# Substitutions in a nanobody against an Asgard group MoaD/ThiS family protein

Target, a MoaD/ThiS family protein: MLIRFKSFGPLRRLLTTSELTLEMPEDATVNDVIHTIIESSGSDARQLLYDSGKFSGNFIVLVNKTDVDRLDGLNTRLSPGDQVIVLPHVQGG

Starting nanobody, numbered sequentially along the chain: QVQLQESGGGLVQAGGSLRLSCAASGSDFPFSPMGWYRQAPGKQREFVAISLPRPKAYAGSVKGRFTISRDNAKNTVYLQMNSLEPEDTAVYYCNVGDGSNDYWGQGTQVTVSA

In silico complex, binder last:
């Protein structure tokens, strides 16, 4: 299935393109997308997105404009044509 | 020990096709990400495509024109490039990651003439 990916802020600066097209397995989750993106951009992206093995609270992940925290988190399953967006989260630290 | 051998580059007219190959030796990478990057003169090296065991990702600029594939039995990754444009002119580099190290090929020149 085809998934669209878009990034903003610090992650956009690490990627050489702000938009990616992903060909994902039919059972793919948001976590699988994040992992694929990290592999396409190298260890700097992993260090930006993860803190001590946990996904950083400094980022919001959307699936079709819905925050994954209102879904199944990073385990949220994807459908063909979904858009995944990673945004900086503006909060105190 | 690990060596990446790239092939398939060359000169092609706009609208043409090329297929790049990158064979890895010295180790087996059935689960490693394998990918392609390119660098045009005076520009930053940019991502083109990557293949994990199942997922694939493409830069927006090559969507629908380029296809990445891999043959784990031959420890090889391929990039099929169709509908080539002069803007695709660059040195194309193969990359393989094993979690601890990144391995890079020496690059193969692709030149697309108008």
């Amino acid at each position: 299935m085809l998934i669209r990916f878009k990034s903003f802020g610090p992650l956009r600066r690490l990627l050489t393109t702000s938009e990616l097209t992903l060909e994902m397995p039919e059972d793919a989750t948001v976590n699988d997308v994040i992992h694929t993106i990290i592999e396409s951009s190298g260890s700097d992206a992993r260090q930006l997105l993860y803190d001590s093995g946990k996904f950083s609270g400094n980022f919001i992940v959307l699936v079709n404009k819905t925050d994954v925290d209102r879904l199944d988190g990073l385990n949220t399953r994807l459908s063909p044509g979904d858009q995944v967006i990673v945004l900086p989260h503006v909060q105190g630290g | 020990q690990v060596q990446l051998q790239e092939s398939g580059g060359g000169l092609v007219q706009a609208g043409g096709s090329l297929r790049l190959s990158c064979a890895a030796s010295g180790s087996d990478f059935p689960f490693s990400p394998m990918g392609w990057y390119r660098q045009a003169p005076g520009k930053q090296r940019e991502f083109v495509a990557i293949s994990l065991p199942r997922p694939k990702a493409y830069a927006g600029s090559v969507k629908g024109r380029f296809t990445i594939s891999r043959d784990n039995a031959k420890n090889t990754v391929y990039l099929q490039m169709n509908s080539l444009e002069p803007e695709d002119t660059a040195v194309y580099y193969c990359n393989v990651g094993d979690g601890s190290n990144d391995y890079w090929g020496q690059g193969t020149q692709v030149t697309v003439s108008a």

All structures and binding outcomes here are predicted from modeled complexes, not measured.

## Y58M

According to the prediction, Y58M makes the binder far worse at holding the target. In CDR2, Tyr58 forms a backbone hydrogen bond with target strand residue Thr21. With methionine, no reliable pose emerges. Either residue could make that bond, so the ring may help position the backbone.

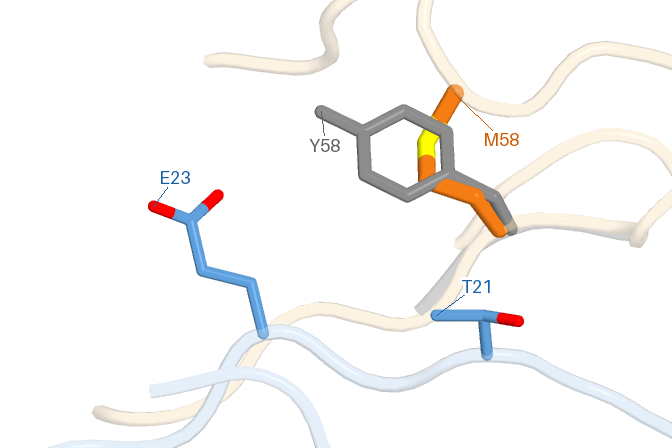
Y58M near Thr21 and Glu23, with the old side chain gray, the new one orange and target residues blue. The close-ups each come from a single predicted structure, whose polar contacts are dashed; the discussion ignores those that don't recur across predictions.

## R54N/P55M/K56A

Introduced into this binder, R54N/P55M/K56A is a large predicted setback. In the parent sequence, Arg54 touches target Pro25 and forms a salt bridge with Asp27, Pro55 rests on Met24 and Pro25, and Lys56 pairs its backbone with Glu23. The variant has no dependable placement, and no single substitution can be blamed.

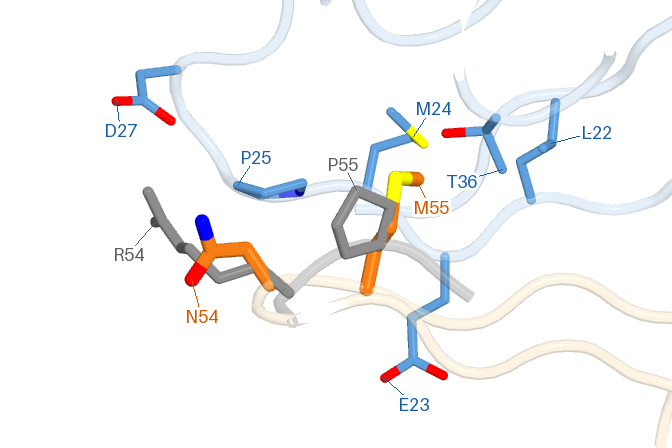
R54N and P55M overlaid on the parent pose, near target residues Leu22 through Pro25 and Asp27.

## A57L

The A57L variant sharply reduces predicted affinity. CDR2 residue Ala57 sits against target Leu22, whereas the leucine version finds no convincing pose. Leucine suits a hydrophobic neighbor chemically, but may reach too far for this space.

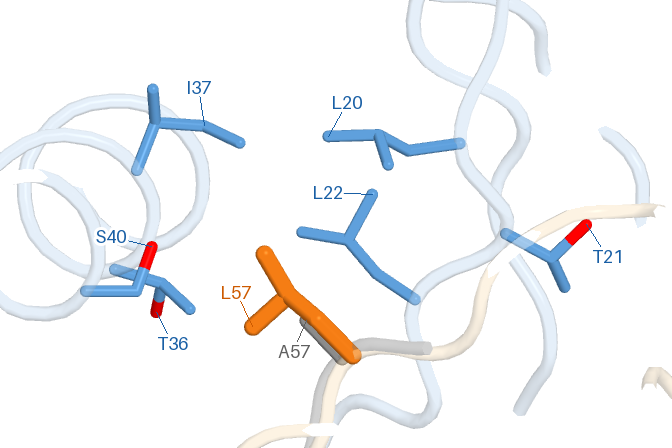
A57L near target Leu20, Leu22, Thr36 and Ser40.

## K56H

In terms of modeled binding, K56H is a long step backward from the parent sequence. Lys56 lies against target Glu23 as well as bonding to its backbone, and histidine leaves the docking uncertain. A long, positive side chain plausibly suits this acidic neighbor better than a mostly neutral ring.

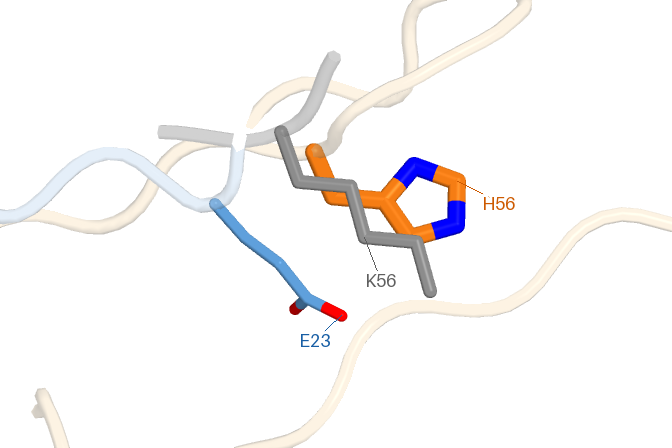
K56H overlaid on the parent pose, beside target Glu23.

## G97K

Against the target, G97K makes for a far better predicted binder. Gly97 in CDR3 has no lasting contact, but lysine reaches Glu39 on the target helix. The added surface and complementary charge probably help, even though binder Arg54 loses its salt bridge with Asp27. This variant becomes the parent sequence.

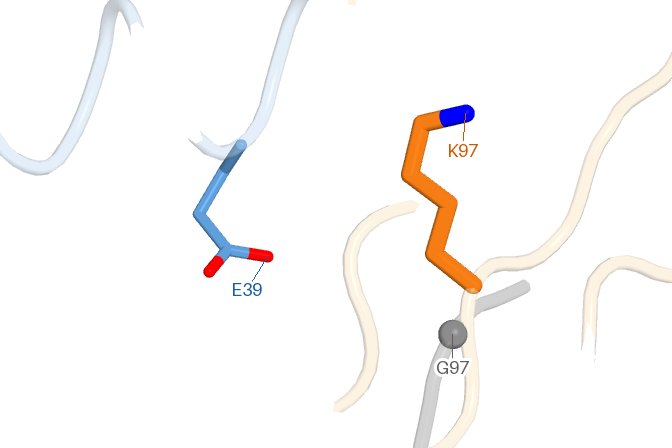
G97K beside target Glu39.

## K56L

For K56L, the computed result is a large loss in binding relative to the parent sequence. Leucine keeps both the backbone bond and the packing with target Glu23, while binder Arg54 leaves Pro25. Together with the histidine result, this suggests that lysine's charge or flexible reach matters.

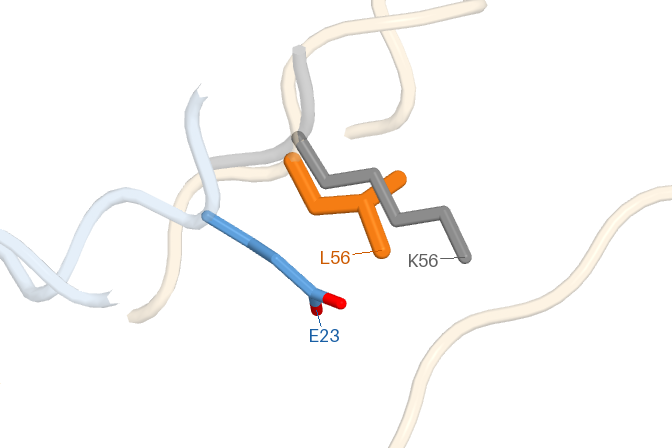
K56L beside target Glu23.

## Y58F

According to the prediction, Y58F leaves the binder about as good at holding the target. The backbone bond to Thr21 persists, and binder Pro55 and Lys97 gain contacts with target Thr36 and Ser41, respectively. The hydroxyl seems dispensable when the ring remains. The parent sequence keeps tyrosine.

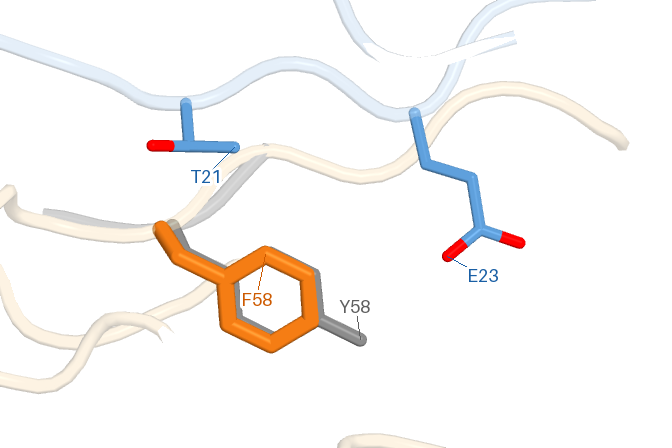
Y58F near target Thr21 and Glu23.

## A57V

Introduced into this binder, A57V is a predicted improvement for binding. Alanine only grazes target Thr21 and Leu22, while valine nestles against Leu20 and Leu22. Binder Leu52, Pro55 and Lys97 also gain contacts with the helix at Ser40, Thr36 and Ser41, respectively. Compact valine appears to fill a space that leucine, tried in an earlier background, may overfill. A57V joins the parent sequence.

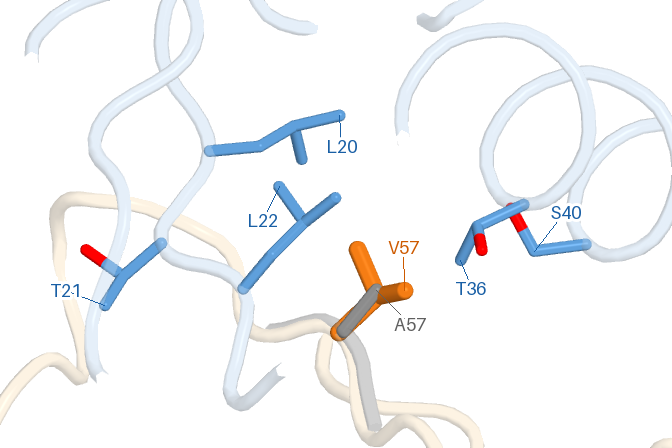
A57V near target Leu20, Leu22, Thr36 and Ser40.

## Y58K

The Y58K variant strongly reduces computed affinity. The binder shifts, and the backbone of residue 58 pairs with target Glu23 instead of Thr21. Binder Val57 gains Met24 and Thr36, and Tyr37 bonds to the Ser40 backbone, but Leu52 loses Ser40 and Pro55 loses Met24 and Thr36. The ring may help keep the strands in register.

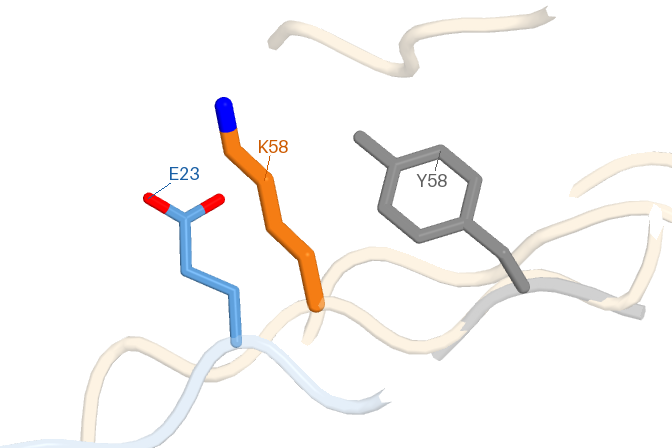
Y58K near target Glu23, with the parent binder overlaid on the variant's pose.

## S100A

In terms of predicted binding, S100A is a step backward from the parent sequence. Neither serine nor alanine at this CDR3 position touches the target consistently, so the contacts do not explain the loss.

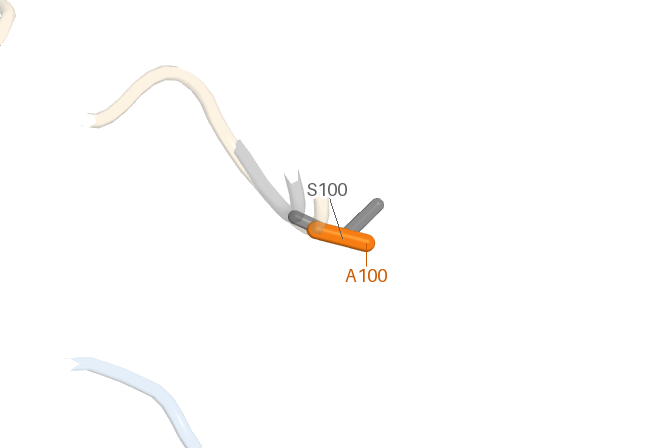
S100A, with no target residue close enough to draw.

## P33R/V57D/Y58W

Against the target, P33R/V57D/Y58W makes for a far worse modeled binder. Beforehand, CDR1 residue Pro33 brushes target Glu39, Val57 contacts Leu20 and Leu22, and Tyr58 bonds to Thr21. Afterward, no trustworthy pose remains. Placing a charged aspartate against leucines is a plausible cause, but the substitutions cannot be separated.

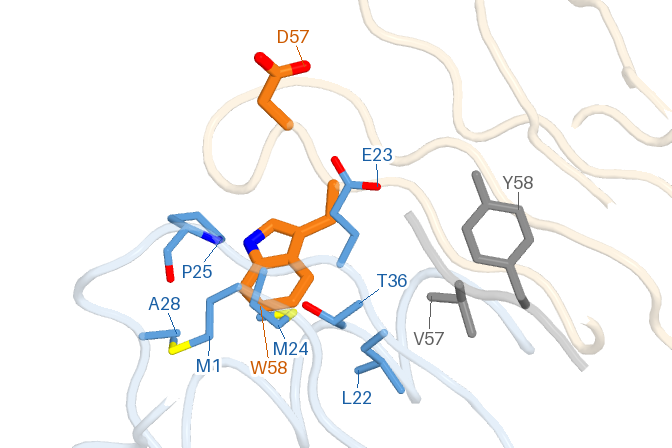
V57D and Y58W overlaid on the parent pose, near target Leu22, Glu23, Met24 and Thr36.

## P33G

For P33G, predicted binding is roughly at parity with the parent sequence. Glycine gives up proline's faint contact with target Glu39, while binder Lys63 leaves Thr21 and Lys97 leaves Ser41. These contacts appear to count for little here. The variant is not carried forward.

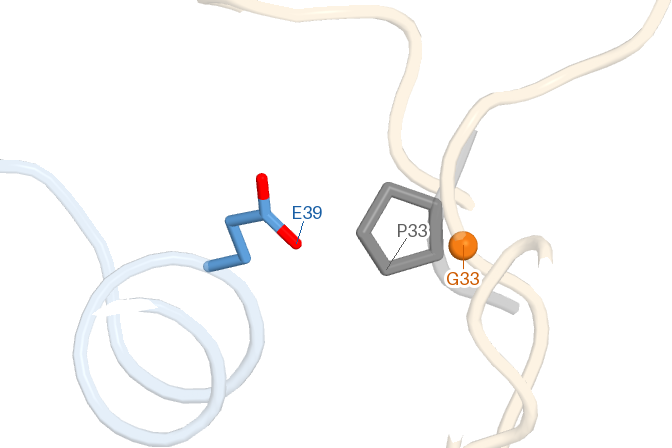
P33G near target Glu39.

## P33G/P55A/G99P

According to the prediction, P33G/P55A/G99P makes the binder better at holding the target. Residue 33 again loses Glu39, and proline's packing against Met24 and Thr36 gives way to light contact from Ala55 with those residues and Glu23. CDR3 residue 99 has no steady contact in either form. Binder Leu52 loses Thr36, and Lys97 loses Ser41.

The contacts do not account for the gain, which may reflect altered loop flexibility. P33G alone is neutral, suggesting that another substitution or the combination is responsible. All three enter the parent sequence.

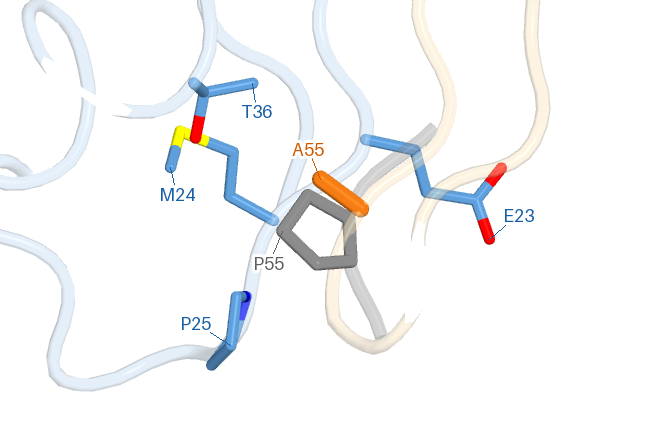
P55A near target Glu23, Met24, Pro25 and Thr36.

## A59L

Introduced into this binder, A59L is roughly neutral for predicted binding. Alanine in CDR2 skims target Glu19 and Leu20, whereas leucine reaches Thr17. Framework residue Phe47 loses its backbone hydrogen bond to target Thr16, perhaps offsetting the new contact. Ala59 stays.

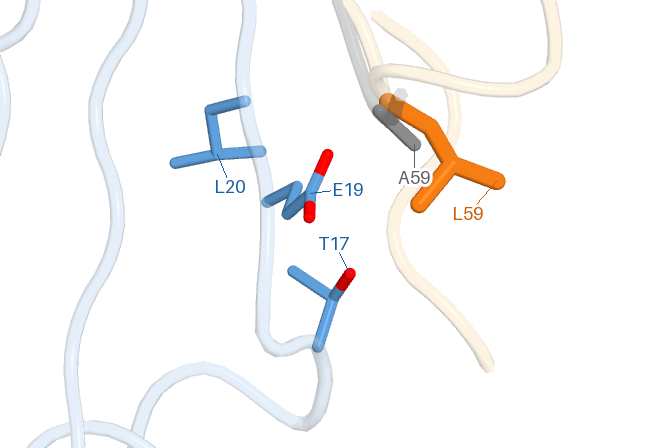
A59L near target Thr17, Glu19 and Leu20.

## R54D

The R54D variant leaves computed affinity about unchanged. Arginine rests on target Pro25, while aspartate only brushes Glu23, Met24 and Pro25. The salt bridge with Asp27 is already absent, which may be why reversing the charge is tolerated. Arg54 is retained.

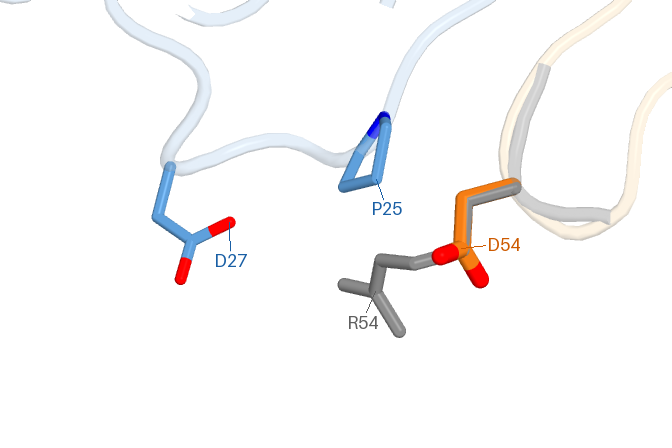
R54D near target Pro25 and Asp27.

## L52P

In terms of modeled binding, L52P falls far behind the parent sequence. Leu52 in CDR2 covers target Glu39 and Ser40, but proline keeps only Glu39, although binder Lys97 regains Ser41. Proline's shorter reach and constrained backbone probably fit the helix surface poorly.

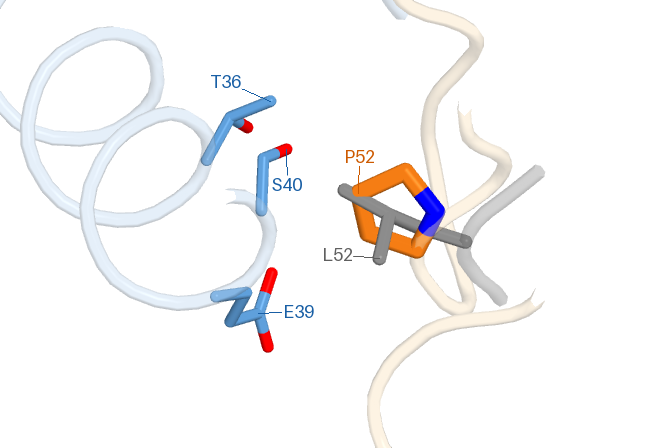
L52P near target Thr36, Glu39 and Ser40.

## I50L/P53G/Y58A

Against the target, I50L/P53G/Y58A makes for a far worse predicted binder. Leu50 adds Glu39 to isoleucine's contact with Ser40, Gly53 loses proline's slight touch on Glu39, and Ala58 keeps the backbone bond to Thr21. Binder Leu52 trades Ser40 for Thr36, and Ala55 settles against Met24. Losing the ring at 58 fits the earlier pattern, but this variant does not isolate it.

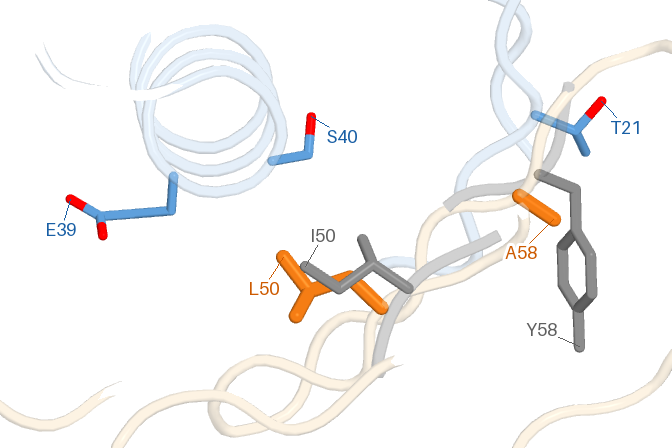
I50L and Y58A near target Thr21, Glu39 and Ser40.

## What the predictions favor

The best design carries P33G/P55A/A57V/G97K/G99P and is predicted to bind far better than the starting nanobody, with a well-defined modeled interface.

Final sequence: QVQLQESGGGLVQAGGSLRLSCAASGSDFPFSGMGWYRQAPGKQREFVAISLPRAKVYAGSVKGRFTISRDNAKNTVYLQMNSLEPEDTAVYYCNVKDPSNDYWGQGTQVTVSA

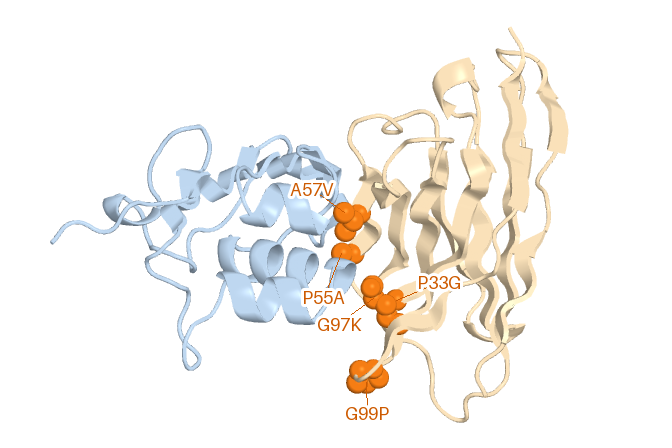
The final complex, with the target pale blue, the binder pale orange and substituted side chains as orange spheres.

The predictions favor a binder that pairs with the target's strand while covering the neighboring helix. Along the strand, binder Lys56, Tyr58 and Gly60 form backbone bonds with target Glu23, Thr21 and Glu19, respectively. Side chains matter here too: position 56 favors lysine, and position 58 favors tyrosine or phenylalanine. Position 57 favors compact, hydrophobic valine against target Leu20 and Leu22. Binder Phe47 also contacts Leu20 and bonds to Thr16.

At the helix, hydrophobic binder residues Ile50 and Leu52 cover target Ser40, with Leu52 extending to Glu39. The long, positive Lys97 brings the largest predicted gain, first contacting Glu39 and finally resting on Ser40. Gly33, Ala55 and Pro99 are favored as a set, while positions 54 and 59 tolerate the alternatives tried.

The models argue against histidine or leucine at 56, leucine at 57, methionine or lysine at 58, proline at 52 and alanine at 100.